# Mutating a minibinder against a CENP-V/GFA domain

The target is a bacterial CENP-V/GFA domain-containing protein.

Target sequence: MKGECFCTDIKFRITRPTLWCAHCHCSMCQRSHGAGVVTWVGCVEESVVIDDEKSRLEWFRSSEEAERGFCSNCGSSMFFRSGQWPSELHIARAMIAGNLDREPAGHAYYETHVEWMELNDQLPGRQ

Starting binder sequence: GREELERMLEMIRREREEYTRQLKEVKSKIRAGGLSEEEEEELLDMLWMLAMGHHMMRMMEDMVEEMLAELA

Here is the predicted structure of the unmutated complex.
Amino acid sequence: MKGECFCTDIKFRITRPTLWCAHCHCSMCQRSHGAGVVTWVGCVEESVVIDDEKSRLEWFRSSEEAERGFCSNCGSSMFFRSGQWPSELHIARAMIAGNLDREPAGHAYYETHVEWMELNDQLPGRQ
Amino acid sequence: GREELERMLEMIRREREEYTRQLKEVKSKIRAGGLSEEEEEELLDMLWMLAMGHHMMRMMEDMVEEMLAELA
Repeated sequence: MKGECFCTDIKFRITRPTLWCAHCHCSMCQRSHGAGVVTWVGCVEESVVIDDEKSRLEWFRSSEEAERGFCSNCGSSMFFRSGQWPSELHIARAMIAGNLDREPAGHAYYETHVEWMELNDQLPGRQ
Repeated sequence: GREELERMLEMIRREREEYTRQLKEVKSKIRAGGLSEEEEEELLDMLWMLAMGHHMMRMMEDMVEEMLAELA
């Protein structure tokens, strides 16, 4: 499994099975991606090989324990990591090309979901 | 009741913290380098299993916290 940012300067490969996949409705994901929802994929960080020859990958500390990785050339919001999920790198599903080894399993932080977009699935987490 | 859920939460948190400790240990071995290709692959497999275990504990922790909030 592999992917890249919009300008293709940052490329990556996922060399182990993913851990999870979920739809995040939190306001920080909405603001950082300019989107109503962001689908994330949890990976073991050490199993993700990043090729960034032009040094485009930058990290913004979005909270005390969390950082968000983006391409400084094209602005793609690609990655998330936090001390709350040790050894995990979260990858925006949209940055991964082709098929993934799993489907989204649920919704997180639904209390801040946007009202102008509806996801019509039967997944848990919509309380 | 509440006391049972609080006891479960304490146990789940303890297990999650143990996963955190083991993840840090294995990650440190990979970062130190000097491993054969086979050794590195074995540690990456172990790291994946530990990370999955941590993820499962965190999901259980979130569920119990939600149950406790509903009792409030």

Every structure and binding outcome described here is computed, not measured.

## K27N/E41T

What happens when a charged residue on each binder helix becomes neutral?

Prediction: The candidate binds worse than its parent, the starting design. K27 forms salt bridges with target E45 and E46, and E41 with target R16. The shorter replacements only graze the target, so lost charge pairing is a likely cause, though either mutation could be responsible.

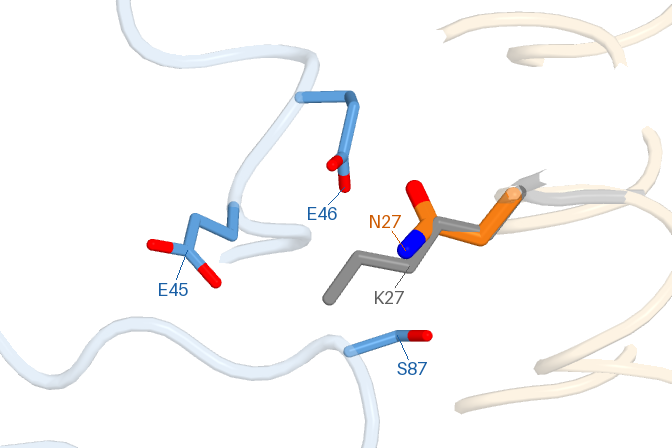
K27N near target E45, E46 and S87, with the old side chain gray, the new orange and target residues blue. The close-ups each come from a single predicted structure, whose polar contacts are dashed; the text follows the consensus of the predictions, so the two can differ.

## K27F

Can an aromatic ring replace this helix 1 lysine?

Prediction: Binding is far worse, with no reliable bound arrangement. Phenylalanine cannot pair with target E45 and E46, which suggests that hydrophobic bulk is a poor substitute for charge here.

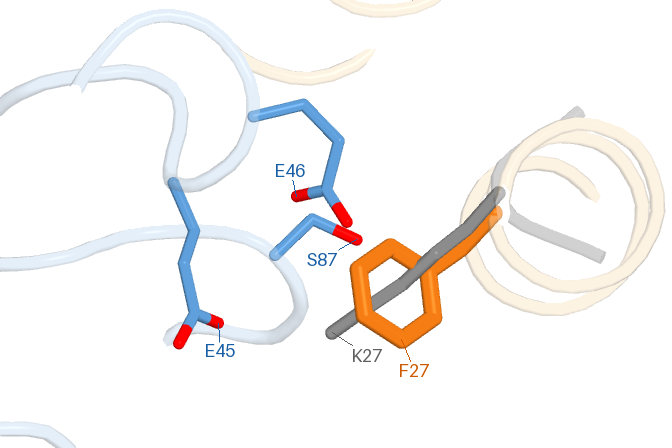
K27F beside target E45, E46 and S87.

## A51T

How does a slightly larger residue fare on helix 2?

Prediction: The mutation is advantageous, and this candidate becomes the parent. Alanine touches target L19, whereas threonine rests against target V44, S87 and E88, probably filling spare room. Binder H55 also gains a hydrogen bond to target E88.

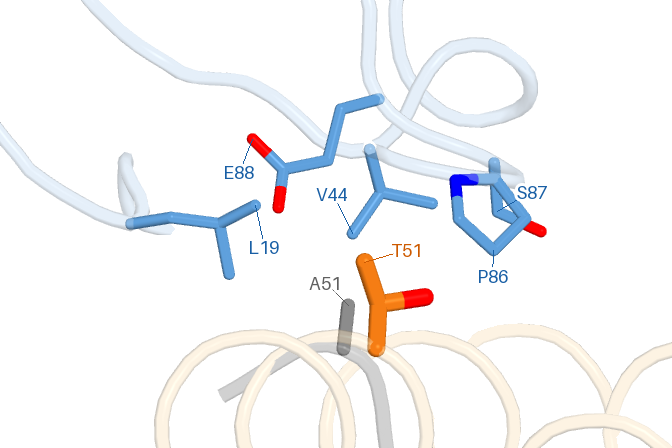
A51T among target L19, V44, P86, S87 and E88.

## D45Q/H54V

What follows from replacing an acid and a histidine on helix 2?

Prediction: The pair is severely damaging, leaving the binder's placement uncertain. In the parent, D45 pairs with target R16 and H54 lies against target P86. Glutamine lacks the charge and valine the ring, but their effects cannot be separated.

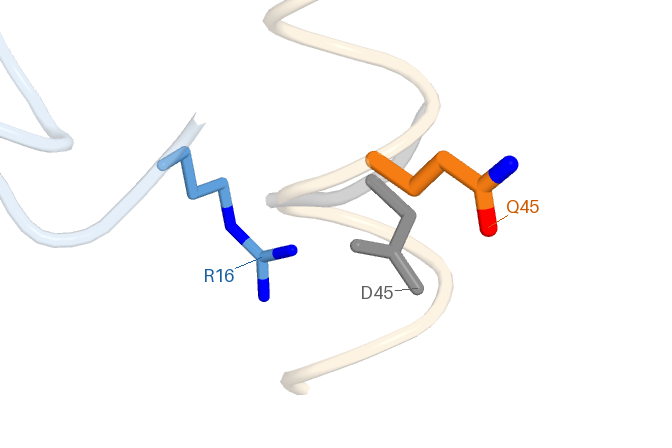
D45Q, overlaid on the parent's pose, with target R16.

## M52A/E65M

Does helix 2 need these two side chains?

Prediction: Both mutations are tolerated, and the parent stays. M52 packs against target L19, which alanine hardly reaches, so this contact seems dispensable. Neither residue at binder position 65 consistently meets the target.

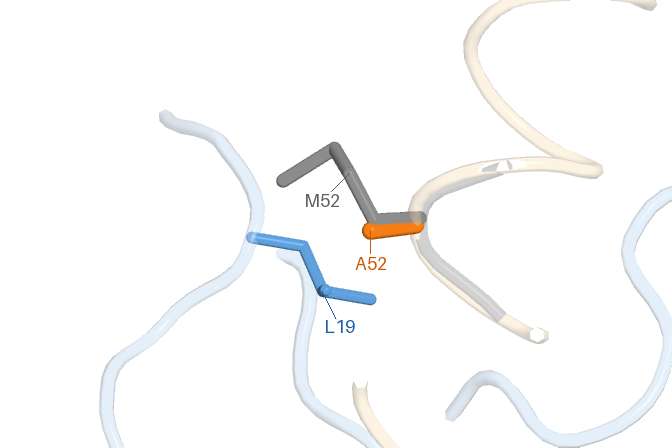
M52A next to target L19.

## L44Y/T51Y

Can helix 2 accommodate two tyrosines?

Prediction: The candidate binds much worse and has no dependable pose. L44 sits against target R16 and E46, and T51 against target V44, S87 and E88. A ring may overcrowd the latter site, though neither mutation is tested alone.

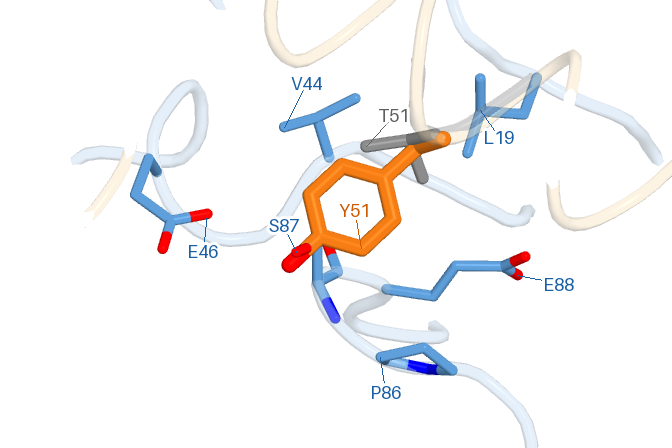
T51Y, overlaid on the parent's pose, among target L19, V44, E46, P86, S87 and E88.

## L23I/L44F

What about exchanging a leucine on each helix for another hydrophobic residue?

Prediction: Binding improves, and both mutations carry forward. F44 retains leucine's contacts with target R16 and E46, perhaps offering their long side chains a broader surface. I23 only brushes target P86, where leucine packed.

Binder W48 gains a hydrogen bond to the target's T18 backbone, and T51 gains one to target S87, while binder D45 loses its salt bridge to target R16. Neither mutation can claim the improvement alone.

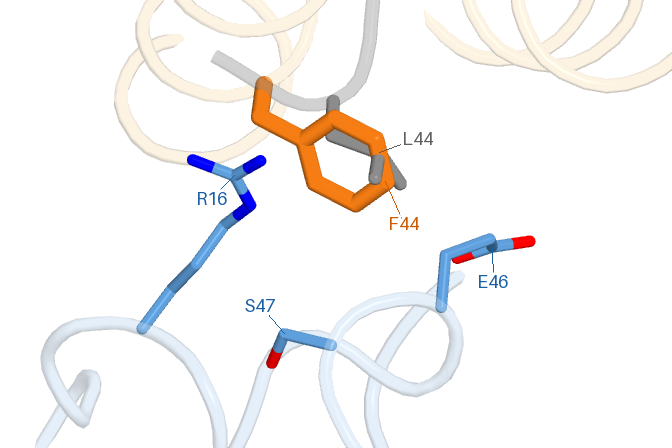
L44F with target R16, E46 and S47.

## T51Q

Would a longer polar side chain suit this helix 2 position?

Prediction: The candidate binds far worse, and no convincing complex emerges. Threonine nestles against target L19, S87 and E88 and hydrogen-bonds to S87. Glutamine can also form hydrogen bonds, so its length is the likelier problem.

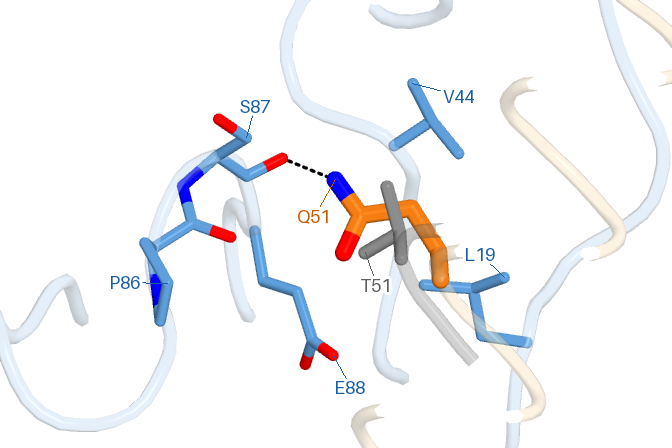
T51Q among target L19, V44, P86, S87 and E88.

## T20R/F44R

What does an added arginine on each helix do?

Prediction: Together they are strongly damaging. R20 hydrogen-bonds to the target's G83 backbone and packs against target P86, which threonine scarcely reached. R44 trades the ring's packing for a salt bridge to target E46, while binder K27 loses its own bridge to that residue. The new polar contacts may not repay what they displace.

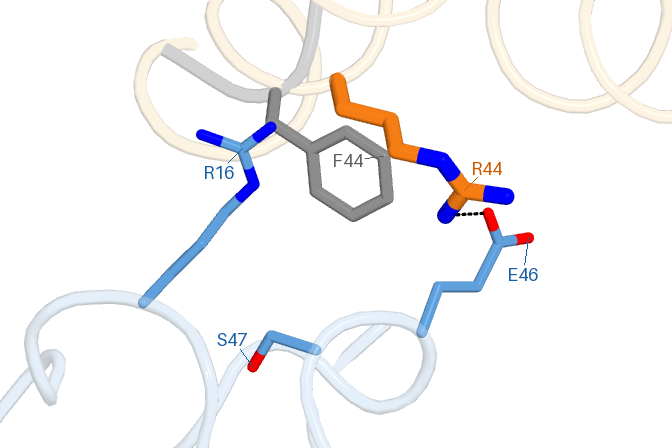
F44R with target R16, E46 and S47.

## T51S

Does this helix 2 threonine need its methyl group?

Prediction: Serine binds worse. It keeps the contact with target L19 and the hydrogen bond to target S87, but no longer packs against S87 or E88. Binder H55 also loses packing against target W85 and E88. The methyl apparently helps the surfaces fit.

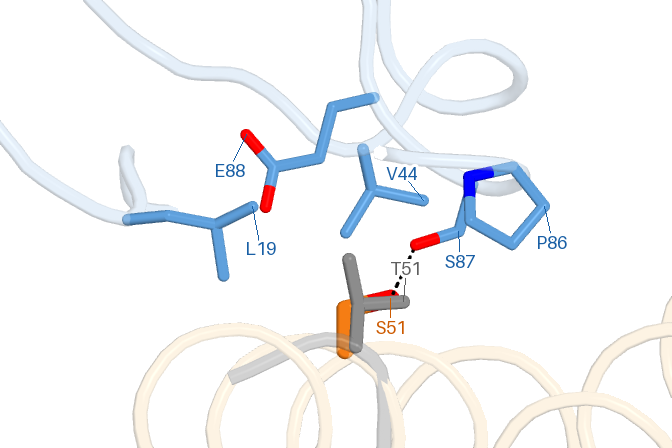
T51S among target L19, V44, P86, S87 and E88.

## K27T/M52P

How do threonine on helix 1 and proline on helix 2 fare?

Prediction: The combination is damaging. T27 hydrogen-bonds to target S87 but gives up lysine's salt bridge to target E46. P52 loses methionine's contact with target L19. Since alanine was tolerated there, any harm from proline more likely reflects its tendency to distort helices.

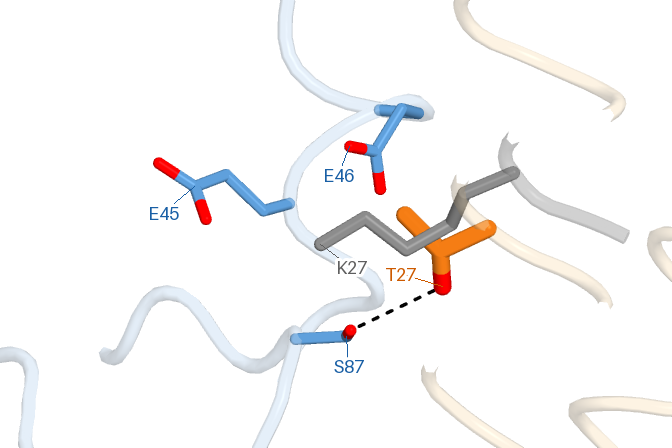
K27T beside target E45, E46 and S87.

## K27R/S28A

What if helix 1 takes an arginine and a neighboring alanine?

Prediction: The candidate binds better and becomes the parent. K27 pairs only with target E46 in the previous design, whereas R27 bridges both E45 and E46 and lies against target S87. Arginine's broad charged tip plausibly suits the adjacent acids. Binder position 28 has no stable target contact either way, but alanine could contribute by favoring the helix.

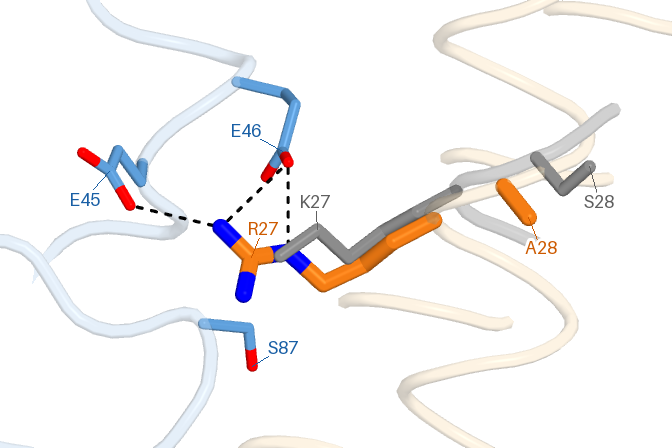
K27R/S28A with target E45, E46 and S87.

## R27H/R31S

Can shorter polar residues replace two helix 1 arginines?

Prediction: Binding becomes much worse. R27's salt bridges to target E45 and E46 disappear, as does R31's to E46. H27 hydrogen-bonds to target E46 and S87, but S31 makes no lasting contact. Hydrogen bonds seem unable to make up for the combined loss of charge.

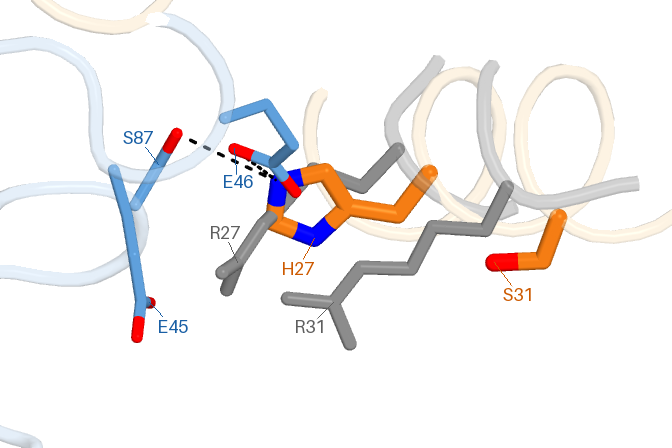
R27H/R31S with target E45, E46 and S87.

## F44L/T51R

What happens when helix 2 regains a leucine and acquires an arginine?

Prediction: The candidate fares far worse, with no trustworthy binding geometry. F44 had packed against target R16, E46 and S47, and T51 against target L19, S87 and E88. Leucine was compatible with a modelled complex earlier, so crowding by R51 is the stronger suspect.

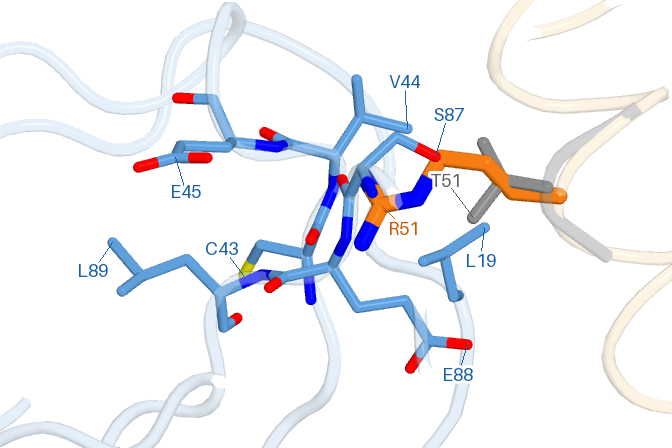
T51R, overlaid on the parent's pose, among target L19, C43, V44, E45, S87, E88 and L89.

## E40M/R58T

Do these two charges on helix 2 matter?

Prediction: Binding is essentially unchanged, and the parent is retained. E40 only skims target R16, and M40 has no persistent contact. T58 packs against target W85 as arginine did, suggesting that this contact needs no charge.

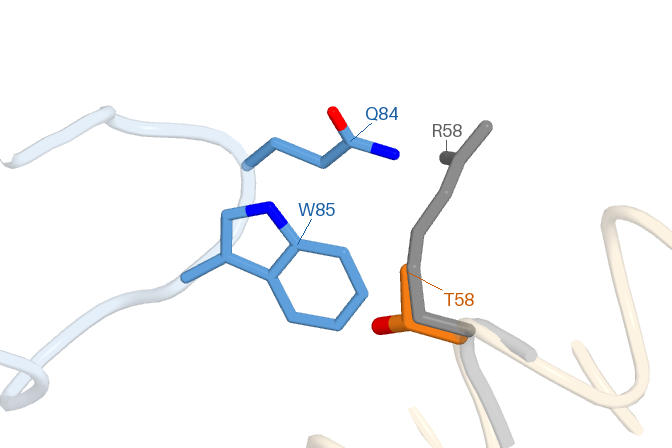
R58T near target Q84 and W85.

## H55Q

Can glutamine stand in for this helix 2 histidine?

Prediction: The mutation is damaging. H55 hydrogen-bonds to target W20 and E88 and packs against both, as well as W85. Glutamine keeps only the bond to E88, and binder W48 loses its bonds to the target backbone. The ring's shape probably matters alongside its polarity.

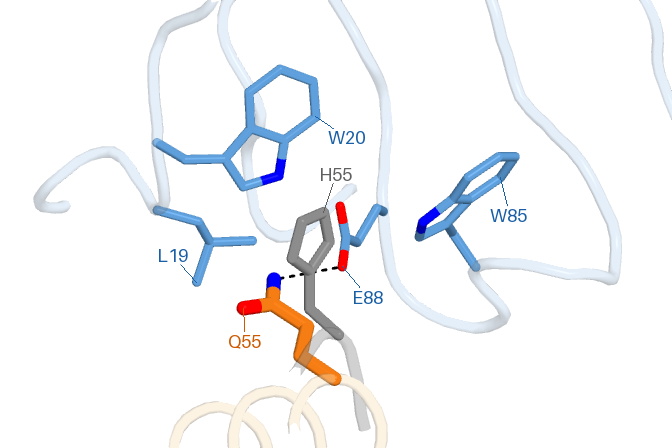
H55Q among target L19, W20, W85 and E88.

## R27K/L47P

What comes of restoring lysine on helix 1 and placing proline in helix 2?

Prediction: Binding is far worse, and the complex has no well-defined arrangement. In the parent, R27 pairs with target E45 and E46, and L47 packs against target V44. Earlier parents carried lysine, so proline is the likelier culprit, removing a hydrophobic contact and perhaps bending the helix.

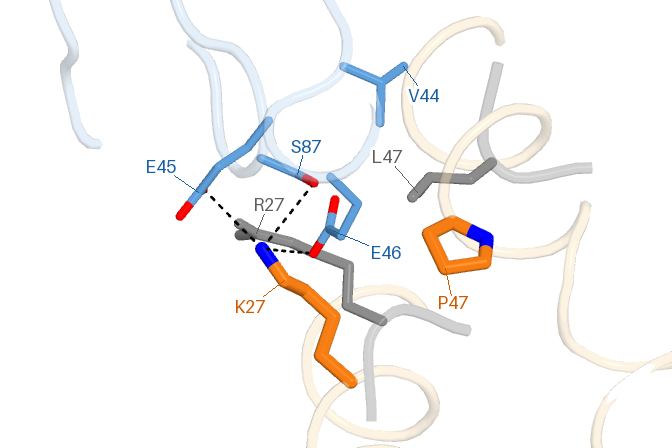
R27K/L47P with target V44, E45, E46 and S87.

## What this target favors

The best design carries L23I/K27R/S28A/L44F/A51T. It is predicted to bind far better than the starting design, with a confidently modelled interface.

Final binder sequence: GREELERMLEMIRREREEYTRQIKEVRAKIRAGGLSEEEEEELFDMLWMLTMGHHMMRMMEDMVEEMLAELA

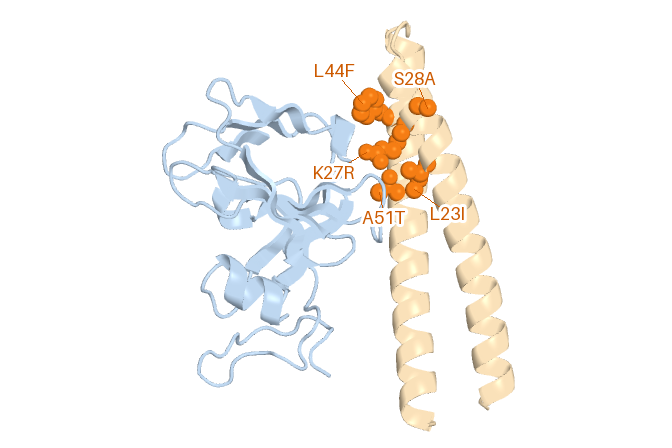
The final complex, with the target pale blue, the binder pale orange and side chains that differ from the start as orange spheres.

On helix 1, the predictions favor long, positive side chains facing target E45 and E46, supplied by binder R27 and R31.

On helix 2, they favor a small residue at 51, with threonine the best tried, and histidine at 55 against target W20, W85 and E88. Binder position 44 appears to suit a hydrophobic side chain such as phenylalanine. Binder W48, never mutated, packs against target L19 and V44 and hydrogen-bonds to the P17 and T18 backbone. Binder E41, L47 and H54 meet target R16, V44 and P86 respectively, though none is tested alone.

Binder positions 40, 52, 58 and 65 accept some substitutions with little predicted effect. The predictions disfavor removing the positive charge at 27, placing long or bulky residues at 51 and, less certainly, introducing proline into helix 2.